The binder covered a surface on a DUF7660 domain-containing protein from Gammaproteobacteria, formed by a helical stretch, the loop following it and a second loop near the amino terminus. The binder itself was a nanobody, with three variable loops, CDR1 to CDR3, on a supporting framework. All structures and all effects of edits were computed, not measured.

Target sequence: MLEERILVENKSDLVSLIFSLVKDLRENPEAWQNGDLVSYLEAMAAWVEDMDGYYENTHQAQPECAALNVVADMLMAARVYE

Starting design: QWQLVESGGGLVQAGGSLRLSCTASGFTLSTFALGWYRQTAGNEREWVAWITNLGSTNYADSVKGRFTISRDNAKNTVYLQMNSLKPEDTAVYYCAALHLGRMRFTDDIYWGQGTPVTVSS

Computed backbone of the complex, before any changes:
């Protein structure tokens, strides 16, 4: 269930998180405010614009550029990956 | 309509342990980062710990190694296990909830009413 803790410590954990999201969207679409690709990407962009506040409020370090670059690579690759 | 209710506070001797709980009613915690703060009279609230919705944790230096934050989304509850308590841990403890979809302002943090903890020497 998406309610379970999914701590990401390696690539295998990240893959598992992604598939958990896929499963949850298929099984519980009504729980998703942004259940289509366009709205999901728009929400992601909006969240990134505001994300500094999240890390500040939760007393976490801001993400490093390398971490942001990995996210960018994943987004671009997923558009075309076979 | 919604509430965060802390419990588990009380009087304990130095070196002892307490477990605080905070249960939400009227809303579901699964899309929230959850935290604990504490406050002594005449001072601002001091951050103690946060846990993200995915389970990543971070702690104030003064409590690292002694306190553990955890969450049970099925019970709509966040916990703070406090071990090796010191008199300086005496405070009113507040749970905090930050919704991932609404995080622009400090008024997007939901606060509980507080539970007092006293650590005697």

Numbering ran sequentially along each chain, without an antibody scheme. At the start, the binder's CDR3 met helical target residues Trp47, Asp50, Tyr54 and Asn57. CDR2 hydrogen-bonded to the target backbone at Ile6 and from Asn57 to His59, while the binder's own Trp47, in the framework, rested on target His59. Each trial modified the best design so far, and edits were carried forward only where stated.

## Trial 1: Binder Trp50 and Arg104

Serine in place of Trp50, with tyrosine in place of Arg104, lowered predicted affinity. Trp50 had hydrogen-bonded to the backbone of target Asn57 and lain against target Thr58, while Arg104 had formed a salt bridge with target Asp50. The variant could not be placed reliably on the target, and the loss of either the large ring or the positive charge might have been responsible.

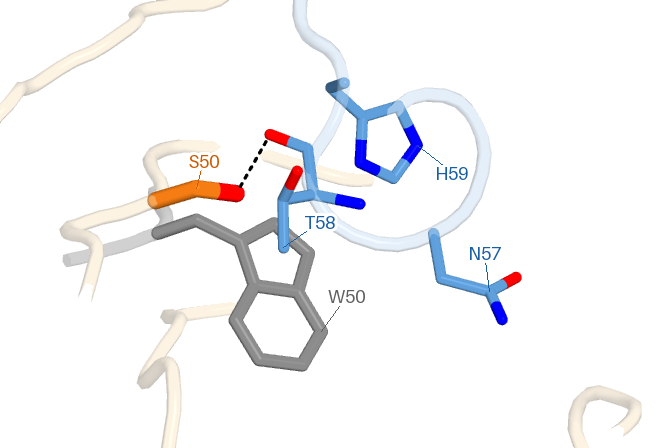
Serine (orange) in place of binder Trp50 (gray), with target Asn57, Thr58 and His59 (blue). Only one of the repeated predictions is pictured each time, with dashes for its possible hydrogen bonds; the description keeps to bonds found in a majority of the models.

## Trial 2: Binder Trp50 and Asn58

Isoleucine in place of Trp50 and glutamine in place of Asn58 were together predicted to impair binding. Isoleucine still touched target Thr58, and glutamine lay against target His59 and Gln60, but both positions lost their hydrogen bonds to the target backbone. Packing alone was apparently a poor substitute.

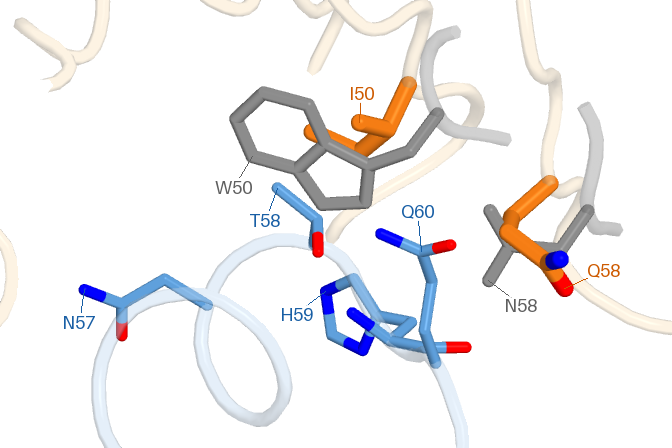
Isoleucine in place of binder Trp50 and glutamine in place of Asn58, with target Asn57 to Gln60.

## Trial 3: Binder Phe105

With serine in place of Phe105, predicted affinity was far higher, and the edit was kept. Phenylalanine had made no consistent contact with the target. Afterward, the backbones of binder Ser105 and Met103 both hydrogen-bonded to target Asn57. Removing the bulky ring may have let CDR3 settle against the helix.

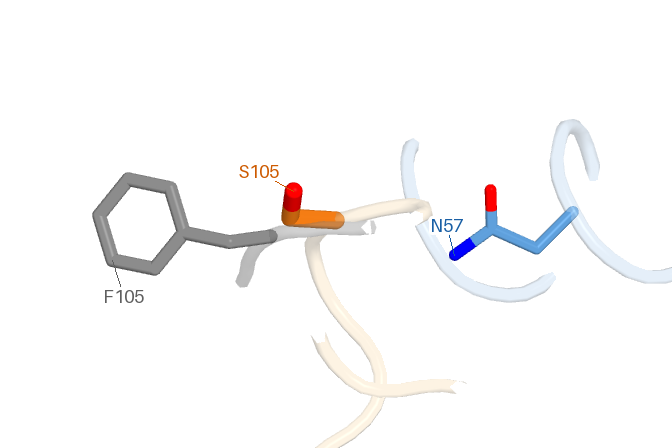
Serine in place of binder Phe105, with target Asn57.

## Trial 4: Binder Leu54 and Arg104

Phenylalanine in place of Leu54, combined with threonine in place of Arg104, had a strongly negative predicted effect. Leucine had touched target Leu17, and arginine had paired with target Asp50. The new complex was too uncertain to interpret. Threonine could not supply a salt bridge, although the larger ring at binder position 54 may also have mattered.

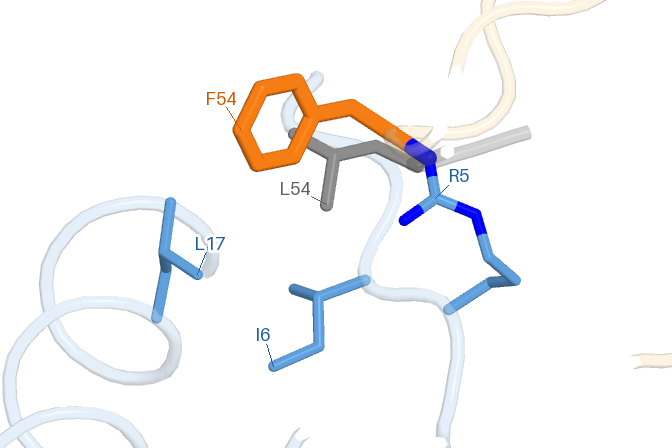
Phenylalanine in place of binder Leu54, with target Arg5, Ile6 and Leu17.

## Trial 5: Binder Thr106

Asparagine in place of Thr106 was expected to hurt binding. Both residues only grazed target Asn57, so the contacts did not explain the decline.

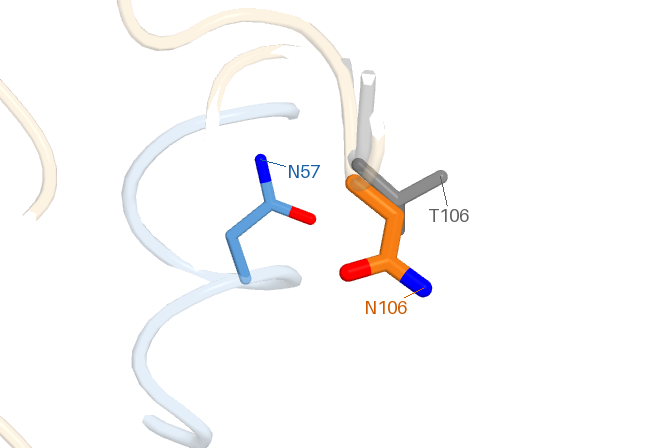
Asparagine in place of binder Thr106, with target Asn57.

## Trial 6: Binder Thr52

Glutamate in place of Thr52 was far inferior by the score. Threonine had lightly touched target Tyr54 and Gln60, whereas glutamate hydrogen-bonded to that glutamine. Fitting a longer, charged side chain into the interface may have cost more than the bond returned.

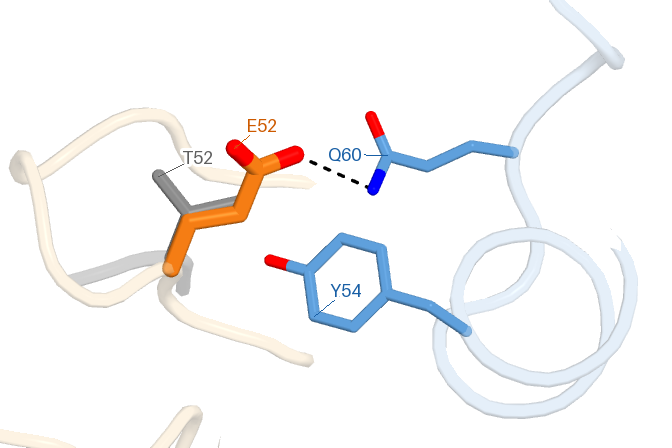
Glutamate in place of binder Thr52, with target Tyr54 and Gln60.

## Trial 7: Binder Leu29 and Gly55

Isoleucine in place of Leu29 and tyrosine in place of Gly55 were predicted to improve binding, and both were carried forward. Glycine had only brushed target Arg5 and Leu7. Tyrosine packed against the arginine, a common partner for aromatic rings, although binder Leu54 lost its packing against target Leu17. Binder position 29 had no lasting contact before or after, making tyrosine the likelier contributor, but neither edit was tested alone.

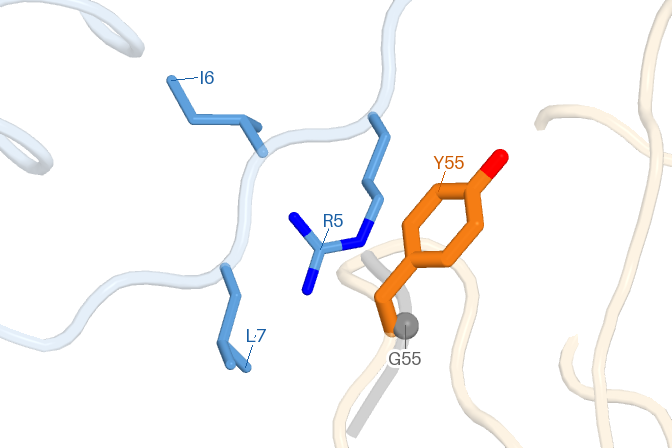
Tyrosine in place of binder Gly55, with target Arg5, Ile6 and Leu7.

## Trial 8: Binder Trp50

Tyrosine in place of Trp50 gave much lower predicted affinity. The new ring rested on target Thr58 and His59 but lacked tryptophan's hydrogen bond to the backbone of target Asn57. Binder Ser105 also lost its bond to that residue. The site seemed to need the shape and hydrogen-bond donor of tryptophan's indole ring, beyond aromatic character alone.

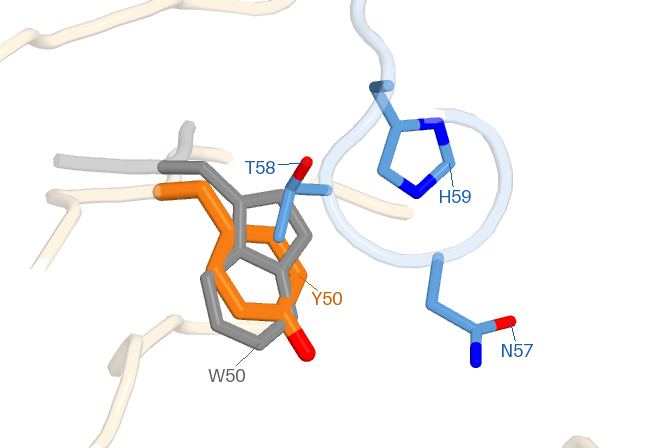
Tyrosine in place of binder Trp50, with target Asn57, Thr58 and His59.

## Trial 9: Binder Trp50 and Asn58

For methionine in place of both Trp50 and Asn58, the predicted effect was sharply negative. Both methionines touched target Thr58, and the second reached target Gln60, but the hydrogen bonds to the target backbone at Asn57 and His59 disappeared. Binder Met103 also lost its packing against target Trp47 and Asp50 and its bond to target Asn57, suggesting that the CDR2 contacts helped position CDR3.

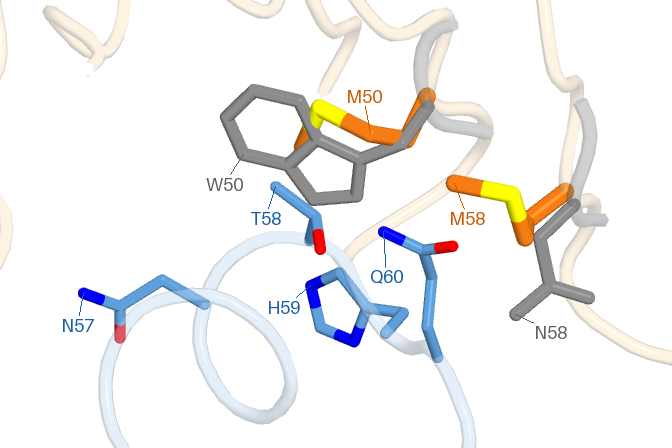
Methionine in place of binder Trp50 and Asn58, with target Asn57 to Gln60.

## Trial 10: Binder Met103

Tyrosine in place of Met103 was predicted to impair binding severely. Methionine had lain across target Trp47, Asp50 and Tyr54. Tyrosine kept these contacts, reached target Met51 and Gly53, and hydrogen-bonded to target Trp47. However, binder Arg104 lost its packing and salt bridge with target Asp50. Despite its extra contacts, the rigid ring may have fitted the site less well than flexible methionine.

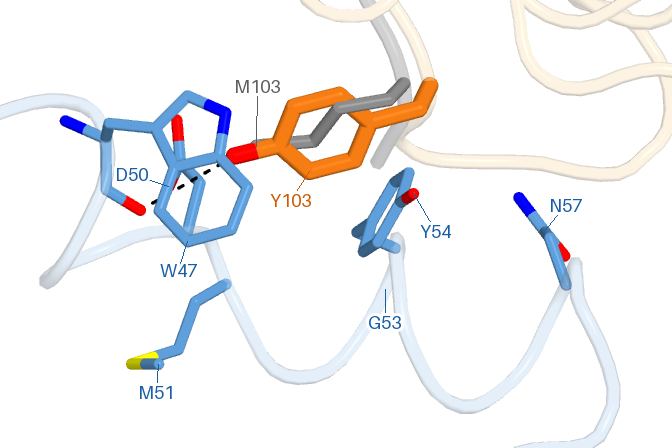
Tyrosine in place of binder Met103, with target Trp47, Asp50, Met51, Gly53, Tyr54 and Asn57.

## Trial 11: Binder Leu54

Predicted affinity was far lower with lysine in place of Leu54. Both residues made only glancing contact with target Ile6, Leu7 and Leu17, and binder Met103 gained a backbone hydrogen bond to target Tyr54. The contacts offered no clear explanation, though a charge beside three hydrophobic residues was plausibly unfavorable.

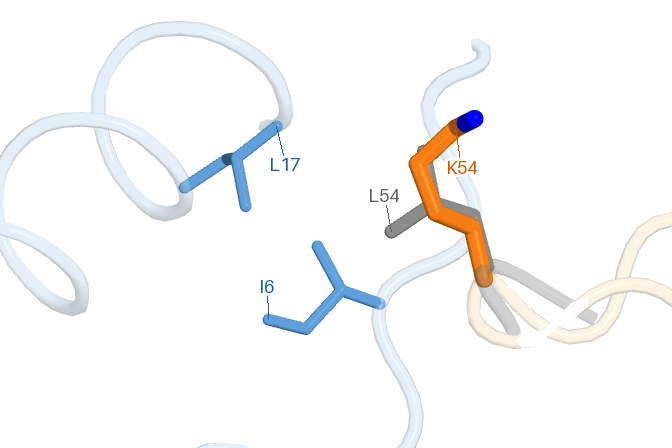
Lysine in place of binder Leu54, with target Ile6 and Leu17.

## Trial 12: Binder Leu100 and Thr106

Isoleucine in place of Leu100, together with proline in place of Thr106, was expected to help, and the pair joined the best design so far. Isoleucine retained leucine's backbone hydrogen bond to target Trp47 but not its packing against target Tyr54. Proline, like threonine, only skimmed target Asn57. No new contact accounted for the gain, though either residue might have stiffened CDR3 in a useful shape.

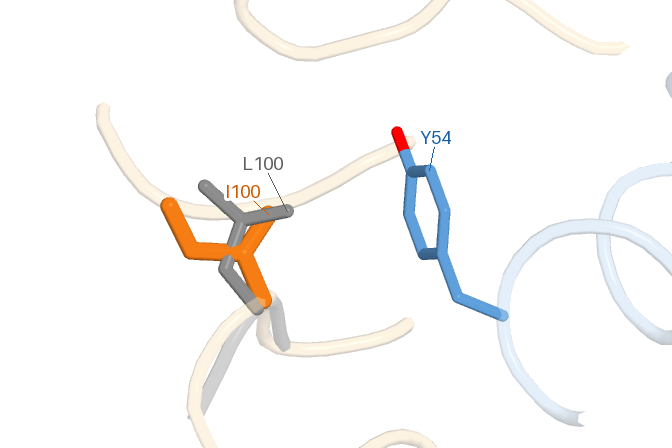
Isoleucine in place of binder Leu100, with target Tyr54.

## Trial 13: Binder Ala33 and Met103

The variant with leucine in place of Ala33 and threonine in place of Met103 was greatly inferior by the score. Leucine pressed against target Tyr54 and Thr58, which alanine had scarcely reached. Threonine gained a backbone hydrogen bond to target Tyr54 but gave up methionine's packing against target Trp47 and Asp50. Target Asn57 also lost its packing with binder Leu98 and its bond to binder Ser105. Threonine may have been too short, or the new leucine too bulky.

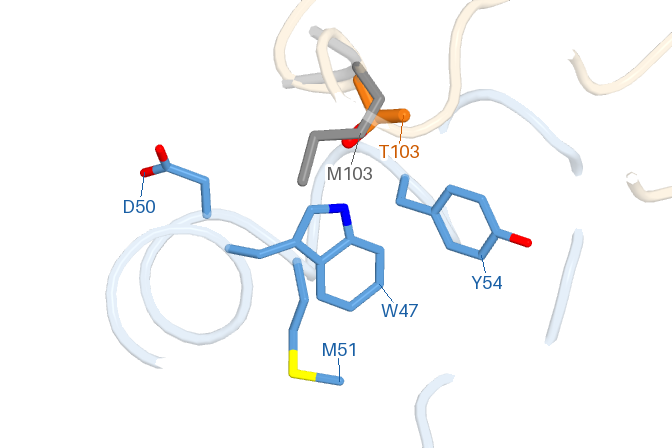
Threonine in place of binder Met103, with target Trp47, Asp50, Met51 and Tyr54.

## Trial 14: Binder Tyr55 and Ser56

Leucine in place of Tyr55 and asparagine in place of Ser56 left predicted affinity about the same and were not kept. Leucine preserved the packing against target Arg5 and added target Leu7, while asparagine lost only a faint contact with target Gln60. An aromatic ring therefore seemed dispensable at binder position 55.

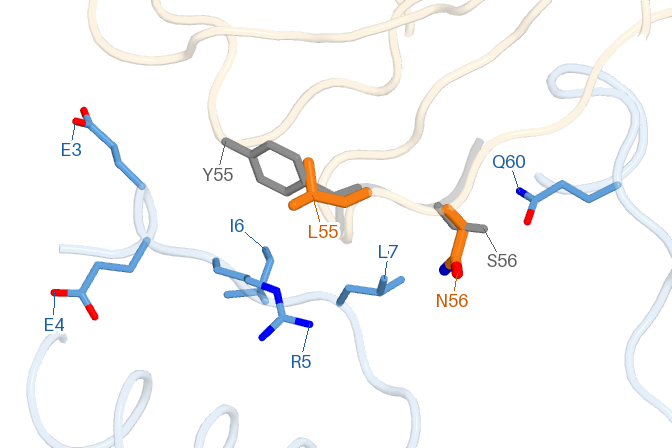
Leucine in place of binder Tyr55 and asparagine in place of Ser56, with target Arg5, Leu7 and Gln60.

## Trial 15: Binder Met103 and Pro106

Tyrosine in place of Met103, paired with histidine in place of Pro106, had a negative predicted effect. Tyrosine again spread over the target helix and hydrogen-bonded to its Trp47, while histidine, like proline, hardly met target Asn57. No loss of the salt bridge appeared this time, so the contacts left the decline unexplained.

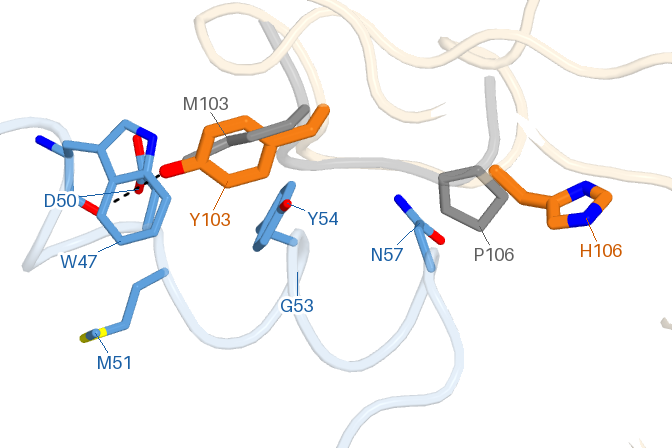
Tyrosine in place of binder Met103 and histidine in place of Pro106, with target Trp47, Asp50, Tyr54 and Asn57.

## Trial 16: Binder Ser30 and Ser56

With alanine in place of Ser30 and glycine in place of Ser56, the predicted effect was roughly neutral, and neither was retained. Only marginal contacts, with target Leu2 and Gln60 respectively, were lost, suggesting that these serines contributed little.

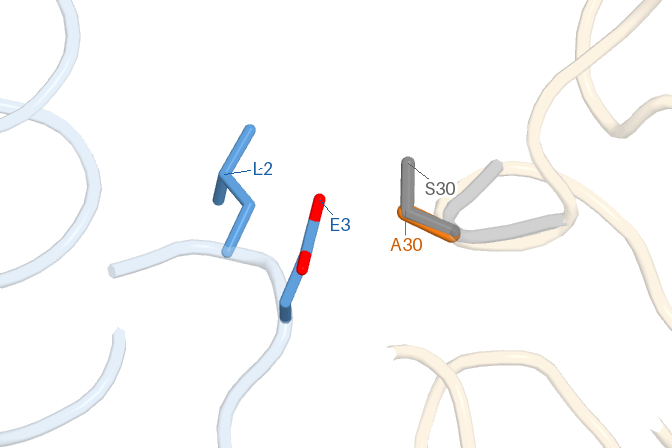
Alanine in place of binder Ser30, with target Leu2 and Glu3.

## What the predictions favored

The best design overall carried Ile29, Tyr55, Ile100, Ser105 and Pro106. Its predicted affinity was far higher than the starting design's, and its interface was modelled with confidence.

Final design: QWQLVESGGGLVQAGGSLRLSCTASGFTISTFALGWYRQTAGNEREWVAWITNLYSTNYADSVKGRFTISRDNAKNTVYLQMNSLKPEDTAVYYCAALHIGRMRSPDDIYWGQGTPVTVSS

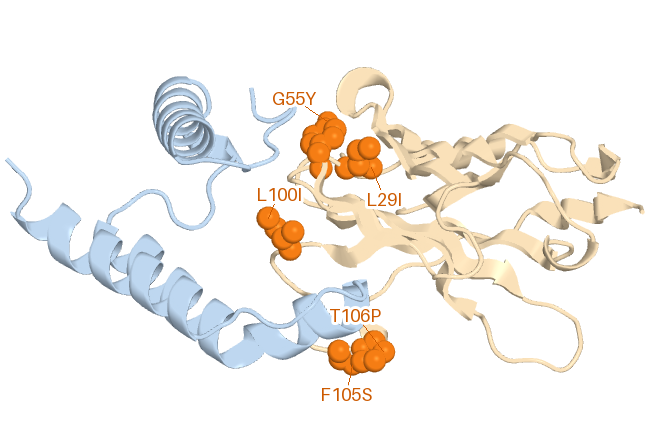
The final complex, with the target pale blue, the binder pale orange and side chains differing from the start as orange spheres.

The predictions favored a binder that hydrogen-bonded to the target backbone from Asn57 to His59, using tryptophan at binder position 50 and asparagine at 58. Along the helix, they favored flexible Met103 across target Trp47, Asp50 and Tyr54, and probably positively charged Arg104 opposite target Asp50, although that arginine was never changed alone. Binder Ile100 held target Trp47 through its backbone, and binder Leu98 rested on target Asn57. The clearest preference was for small serine over phenylalanine at binder position 105, where the backbone also engaged that asparagine.

Beside the target's amino-terminal loop, the predictions favored leucine at binder position 54 and accepted tyrosine or leucine at 55. They disfavored glutamate at 52, lysine at 54, tyrosine at 103 and asparagine at 106, as well as any edit that traded the hydrogen bonds of binder Trp50 and Asn58 for packing alone.